# Designing an antibody Fv against an OmpR family regulator

Our target is a DNA-binding response regulator of the OmpR family, from Actinomycetes.

Target sequence: MRALLRRHDDGPPTLDLGERWLDVAGRRVVGGAEGPVELSGRECQLLHLFASHPRHVLTRDELRRRVFEDADSPGAVDTYVYYLRRKLGRGVVRTVRGLGYQMGSA

Starting Fv, numbered sequentially along each chain: VH: QVQLVQSGAEVKKPGSSVKVSCKSSGGSIRSYWISWVRQAPGQGLDWMGGIIAKFRDTAYAQKFQGRVTISADIFSNTAYMELNSLTSEDTAVYFCARALDPVENDILAVWGQGTTVTVSS VL: QSALTQPPAVSGTPGQRVTISCSGSDSNSGSYEVNWYQQFPGTAPKLLIYSNNYRPSVVPDRFSGSKSGTSASLAISGLQSEDEAEYYCAASDNNSFVIVFGGGTQLTVL

Folding the sequences together gives this model.
Amino acid sequence: MRALLRRHDDGPPTLDLGERWLDVAGRRVVGGAEGPVELSGRECQLLHLFASHPRHVLTRDELRRRVFEDADSPGAVDTYVYYLRRKLGRGVVRTVRGLGYQMGSA
Amino acid sequence: QVQLVQSGAEVKKPGSSVKVSCKSSGGSIRSYWISWVRQAPGQGLDWMGGIIAKFRDTAYAQKFQGRVTISADIFSNTAYMELNSLTSEDTAVYFCARALDPVENDILAVWGQGTTVTVSS
Amino acid sequence: QSALTQPPAVSGTPGQRVTISCSGSDSNSGSYEVNWYQQFPGTAPKLLIYSNNYRPSVVPDRFSGSKSGTSASLAISGLQSEDEAEYYCAASDNNSFVIVFGGGTQLTVL
């Protein structure tokens, strides 16, 4: 089920998270009962990547290469997954032990 | 090898508070969730709450919300659980446990020996 | 609030295979993975199985776990008298950092 994504009237791009939507340009998750949830740049990039590949298990190395820079602290992937979970619910990202992380329910 | 050593048994009166300590050796607690789990006599395991000191963040079971305070001191490598307004129903063994992986809270891999708290007049 | 239901007791004889079930009342919305703990009288629980089916190296391979939908199972093959203990399943709520334990299952070896 697609809440909406692209409209002929050129509205901002959004990604369907299930019950909520990611407004990538606005760096926020909208449509929840508590109103918009603001994300940092890294949080938004990370969630965007998960939402763009919802059935793919993304390894920590792949997430690090695509979202983080060498200057970021060790363990930055786990830290930002924690930040997303705190802001959006623990289930927003699923841990696949031994492999990495995957888009969950949002 | 990480070990958790808890403070000794306590006997408390109704209405008072108890603060149990949980000291880690062999590894820092900073990046790991430390949970507190209690077990009343003849009963099952009851998760009370936990803390991850790196983010100064806690989580509590609804049953204990407002009565329990969980804290940590990274310099002494010690977590604490304080339970207020004690009743006889709080008589139990209180365990601390450290999560298996950093930042993840769900898998309780290392357990303290338990602290018996007895609440009686 | 989510709950995990276990049978209060199971029994078996040495050499048999026994299973202990763990069912979520709040189905797939609250939990992805189940962990299992073993507890002997007067001692702290011990991690037995984690993430549904992973076994720490110190745990004998006759212990195994599985999960299908909302139902998880701990299996013990080649049952031995030292397996007599209390067994707990546990899971984290997907919407919070709250951990929920099942009520526990006493395994008796006859």

Every structure here, and every verdict on whether a substitution helps, hurts or leaves binding alone, is computed rather than measured.

## Round 1: VH D106P

We begin with VH D106P, which is predicted to leave binding about the same. The aspartate forms a salt bridge with target R90, whereas proline simply rests against that arginine. Meanwhile, VL Y50 gains a hydrogen bond to target R97, and VL S92 trades its packing against R90 for a backbone hydrogen bond. These may offset the lost charge pair. The starting design remains our running best, which we call the parent.

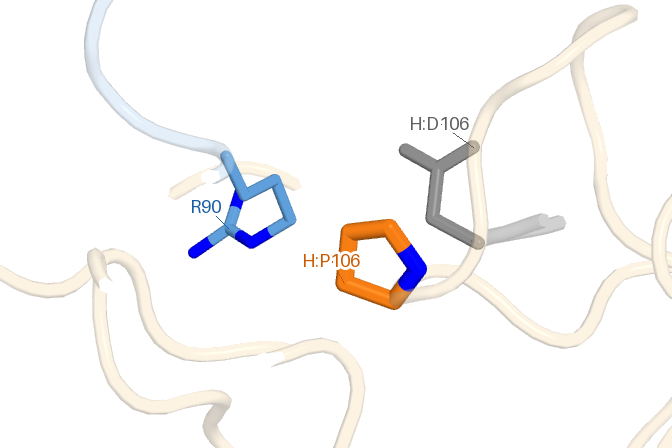
VH D106P beside target R90, with the old side chain gray, the new one orange and the target blue. These views use one predicted model apiece and draw its polar contacts as dashes; the text goes by what most predictions agree on, which may be fewer bonds.

## Round 2: VH N105P, VH I107V, VL F97Y

Together, VH N105P, VH I107V and VL F97Y are predicted to boost binding. Proline replaces a hydrogen bond to target R90 with packing, and may stiffen CDR-H3. VH V107 only grazes target R97, as isoleucine does. VL Y97 keeps the contacts with target Y82 and R90 but gives up R86.

Nearby, VH E104 settles against target T95, and VL S92 switches from packing to hydrogen bonding with R90. We cannot single out one substitution, and all three enter the new parent.

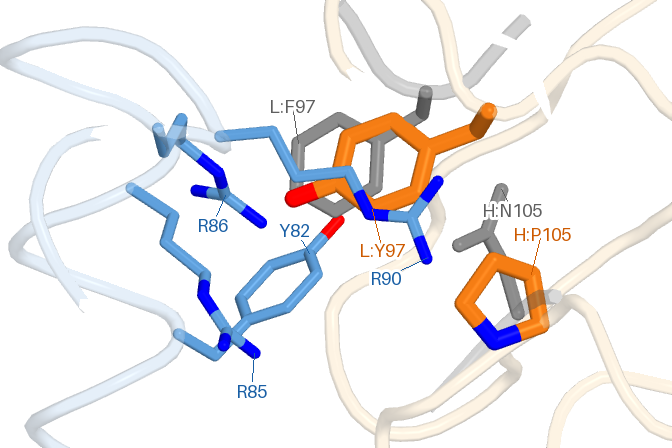
VL F97Y and VH N105P with target Y82, R85, R86 and R90.

## Round 3: VH K54L, VH F55S, VL N94W

Next come VH K54L, VH F55S and VL N94W, a set predicted to diminish binding sharply. In the parent, VH K54 hydrogen bonds to target T79, VH F55 lies across T79, Y82 and Y83, and VL N94 brushes R90 and G91. The variant cannot be placed reliably, so its contacts are unknown. Losing the aromatic ring is a plausible cause, though the lost hydrogen bond or the bulky tryptophan could also matter. We keep the parent.

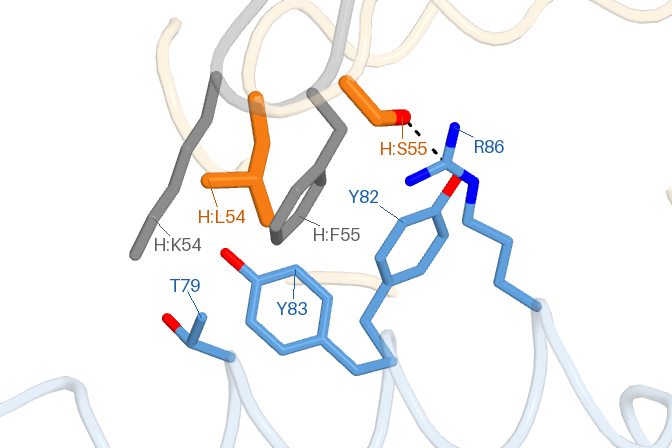
VH F55S and K54L with target T79, Y82, Y83 and R86.

## Round 4: VH K54H, VL N95E, VL Y97E

With VH K54H, VL N95E and VL Y97E, predicted binding holds steady. Histidine loses the hydrogen bond to target T79, and neither glutamate keeps a stable contact, so the tyrosine's packing against target Y82 and R90 disappears. VL S92 also loses its bond to R90, while VH P102 gains packing against target D78. The lost contacts seem dispensable, at least in this combination. The parent stays.

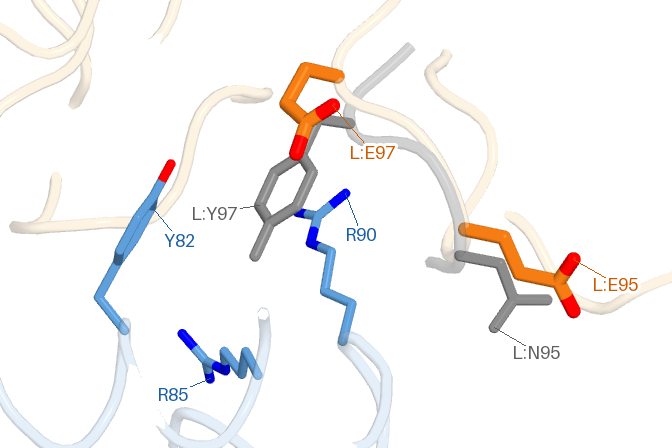
VL Y97E and N95E with target Y82, R85 and R90.

## Round 5: VH L108F

On its own, VH L108F is predicted to boost binding. Neither leucine nor phenylalanine has a lasting contact with the target, so the contacts do not explain this. Perhaps the ring supports the shape of CDR-H3. We carry F108 forward.

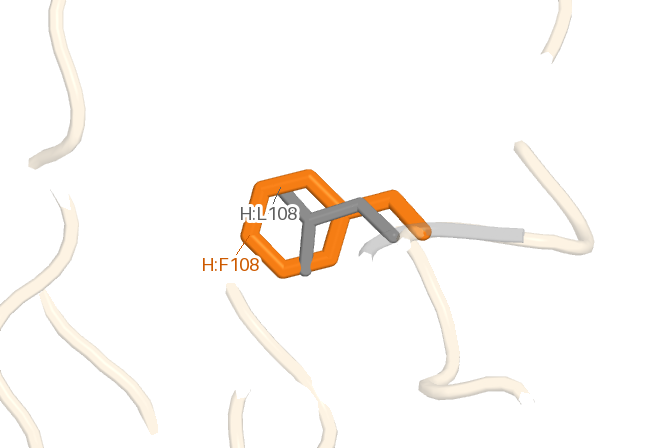
VH L108F, with no target residue near enough to draw.

## Round 6: VH P102I

VH P102I makes little difference to predicted binding. Proline just reaches target D78, while isoleucine presses against it. A hydrocarbon side chain probably gains little from meeting a carboxylate, and we keep the proline.

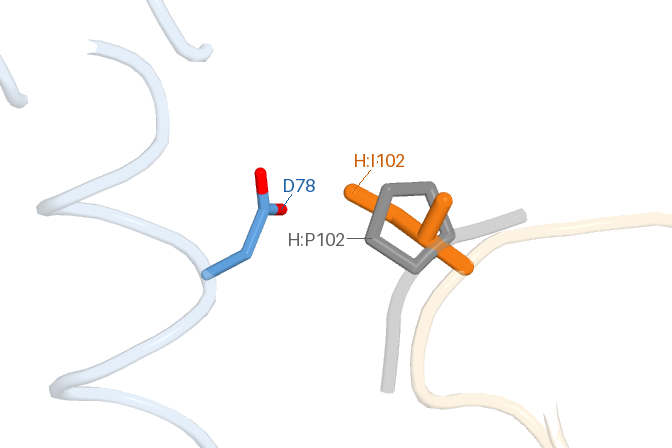
VH P102I beside target D78.

## Round 7: VH P105L, VL Y50M, VL S92D

Combining VH P105L, VL Y50M and VL S92D is predicted to diminish binding greatly. Leucine retains little of proline's packing against target R90, and methionine loses the framework tyrosine's contact with target R97. VL D92 does form a salt bridge with R90, but the backbone hydrogen bonds from VL D93 and S96 to that arginine vanish. VH D57 also loses packing against target Y82, while VL Y97 picks up R86.

The likely lesson is that a new charge pair cannot pay for so much disruption around the arginines. The parent stands.

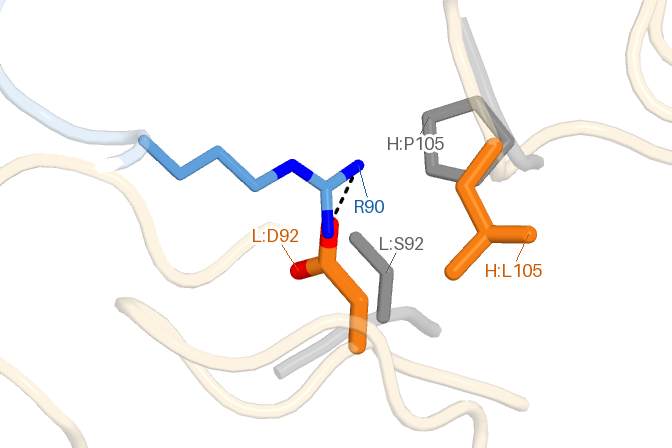
VL S92D and VH P105L around target R90.

## Round 8: VH D57N, VH D106F, VL S51N

Now take VH D57N, VH D106F and VL S51N, which are predicted to diminish binding severely. In the parent, VH D57 hydrogen bonds to target Y82, lies against it and pairs with R86. VH D106 by now pairs with target R97, which VL S51 also holds through a hydrogen bond. No trustworthy complex emerges for the variant. Removing negative charges that face arginines is a reasonable suspect, though we cannot separate the substitutions. None is kept.

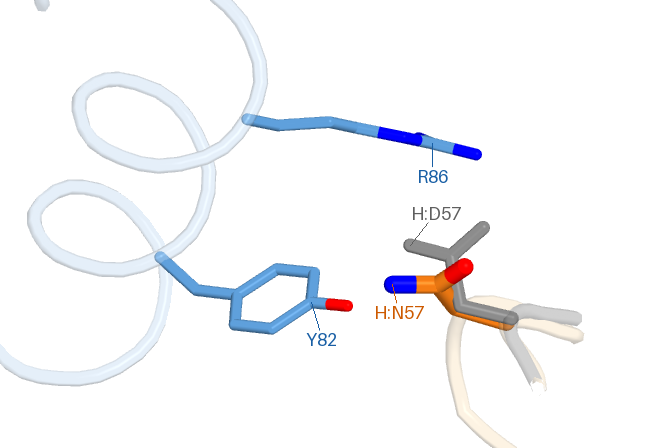
VH D57N laid onto the parent's pose, with target Y82 and R86.

## Round 9: VL S31R

VL S31R is predicted to preserve binding. This CDR-L1 serine has no stable target contact, and the longer arginine only skims target S105, presumably too lightly to matter. The parent is unchanged.

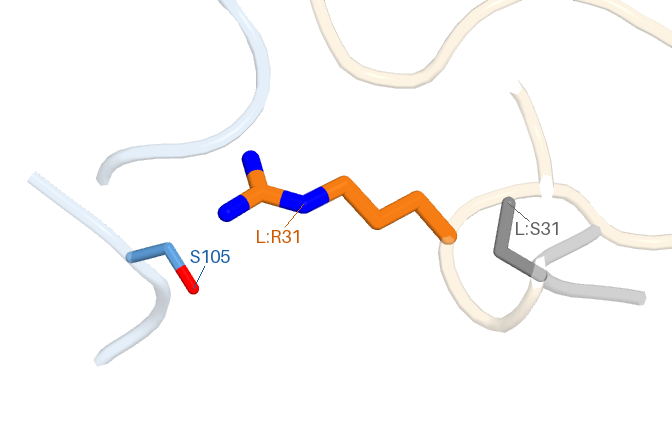
VL S31R near target S105.

## Round 10: VH D101S, VH P105V, VH D106L

Within CDR-H3, the set VH D101S, P105V and D106L is predicted to diminish binding steeply. Both parent aspartates form salt bridges with target R97, and the proline sits against target R90. The variant's position is uncertain, but R97 has lost both acidic partners. Round 1 tolerates losing D106 with D101 present, so D101 or the combined loss may be what matters, and valine could contribute too. We return to the parent.

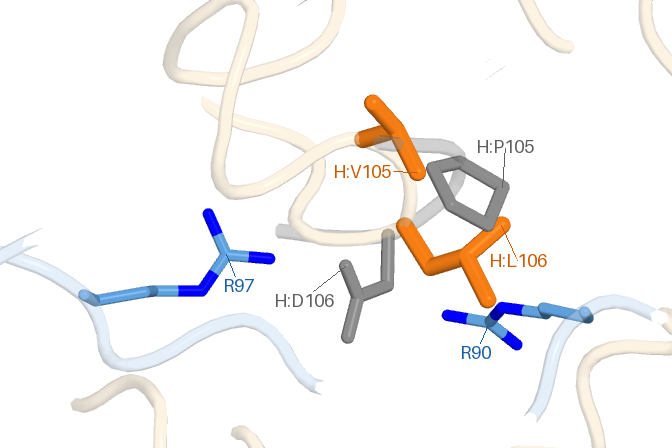
VH D106L and P105V laid onto the parent's pose, with target R90 and R97.

## Round 11: VH A109D

Further along the loop, VH A109D is predicted to boost binding. Neither residue touches the target consistently, so the contacts offer no explanation. Extra negative charge might suit this arginine-rich surface at a distance, or aspartate might steady the loop's base. D109 joins the parent.

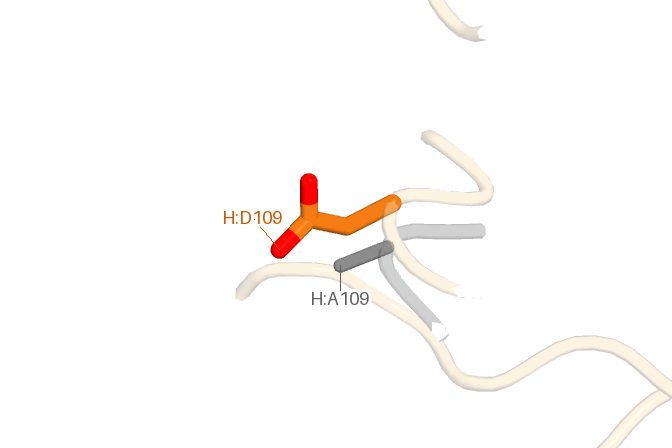
VH A109D, with no target residue close enough to show.

## Round 12: VH V103I

VH V103I adds a single carbon and is predicted to boost binding. Valine contacts target D78 and Y82, while isoleucine keeps both and also reaches target V81 and Y101. It appears to fill a largely hydrophobic recess more completely while keeping valine's beta branching. This becomes the parent.

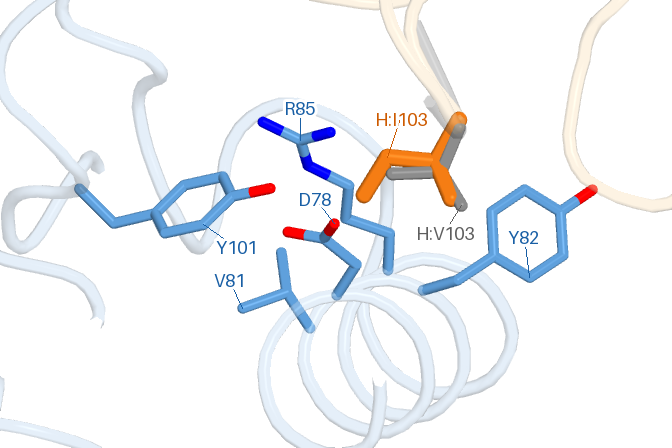
VH V103I among target D78, V81, Y82, R85 and Y101.

## Round 13: VH P102R

Predicted binding stays level with VH P102R. Where proline makes only glancing contact with target D78, arginine forms a salt bridge, but it also approaches the positive charge of target R60. Attraction and repulsion may cancel or, given the isoleucine result, this position may simply matter little. Proline stays.

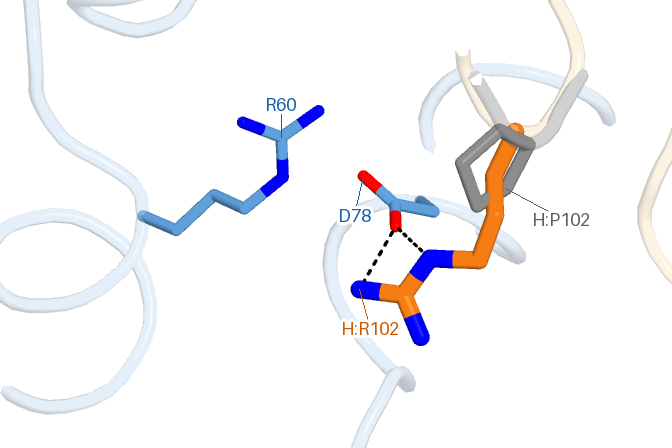
VH P102R with target R60 and D78.

## Round 14: VH L100R, VH E104H, VL D93G

VH L100R, VH E104H and VL D93G are jointly predicted to diminish binding by a wide margin. In the parent, VH E104 bridges target R85 and R90 and hydrogen bonds to T95. VL D93 makes a backbone hydrogen bond with R90, and VH L100 lies at the edge of target R97. Without a dependable model of the variant complex, we can only infer that removing acids and adding an arginine suits this positive surface poorly. We retain the parent.

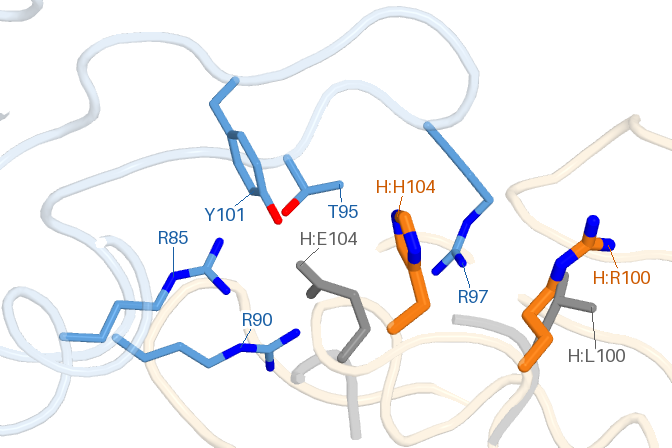
VH E104H and L100R laid onto the parent's pose, with target R85, R90, T95, R97 and Y101.

## Round 15: VH D101S, VL N95D, VL S96T

Introducing VH D101S, VL N95D and VL S96T is predicted to diminish binding strongly. The parent's VH D101 pairs with target R97, while VL N95 brushes target R90 and VL S96 makes a backbone hydrogen bond with it. The variant has no reliable placement. D101S also appears in round 10, which casts suspicion on it, but it is never tested alone. The parent holds.

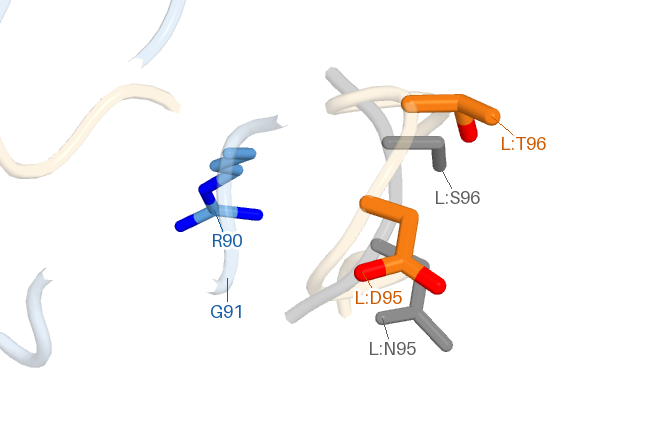
VL N95D and S96T laid onto the parent's pose, with target R90 and G91.

## The final design

The best design is the parent from round 12, carrying VH V103I, N105P, I107V, L108F and A109D, plus VL F97Y. Together these are predicted to boost binding greatly over the start, and the interface is modelled with confidence.

Final sequences: VH: QVQLVQSGAEVKKPGSSVKVSCKSSGGSIRSYWISWVRQAPGQGLDWMGGIIAKFRDTAYAQKFQGRVTISADIFSNTAYMELNSLTSEDTAVYFCARALDPIEPDVFDVWGQGTTVTVSS VL: QSALTQPPAVSGTPGQRVTISCSGSDSNSGSYEVNWYQQFPGTAPKLLIYSNNYRPSVVPDRFSGSKSGTSASLAISGLQSEDEAEYYCAASDNNSYVIVFGGGTQLTVL

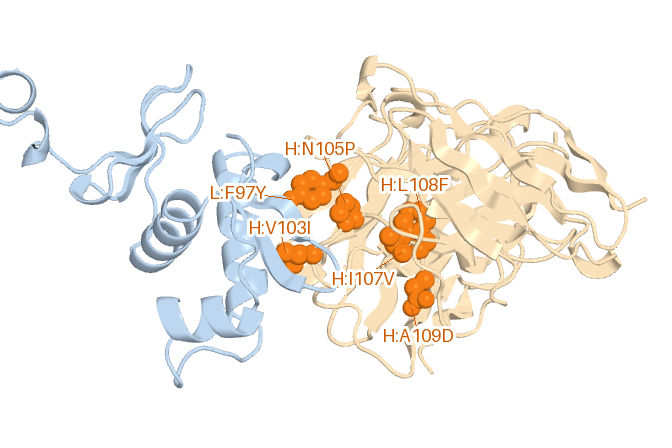
The whole final complex, with the target pale blue, the binder pale orange and side chains that differ from the start as orange spheres.

## What this target wants

First, the predictions favor acids facing the target's arginines: VH D57 at R86, VH E104 at R85 and R90, and VH D101 and D106 at R97. They also favor keeping the surrounding packing and hydrogen bonds. Target R90 is held by VH P105, VL S92 and backbone hydrogen bonds with CDR-L3, while R97 meets the aromatic VL Y50 and the small, polar VL S51.

Second, they favor hydrophobic side chains along the target helix bearing Y82, with an aromatic ring at VH 55 and isoleucine at VH 103. Away from direct contact, they prefer phenylalanine at VH 108 and aspartate at VH 109. Only the gains at VH 103, 108 and 109 are isolated by single substitutions, so the other preferences are less certain.

VH 102 and VL 31 tolerate the changes tried, without benefit. What the predictions disfavor are combinations that strip acids from the interface, remove the ring at VH 55, or trade the close fit around target R90 and R97 for one new salt bridge.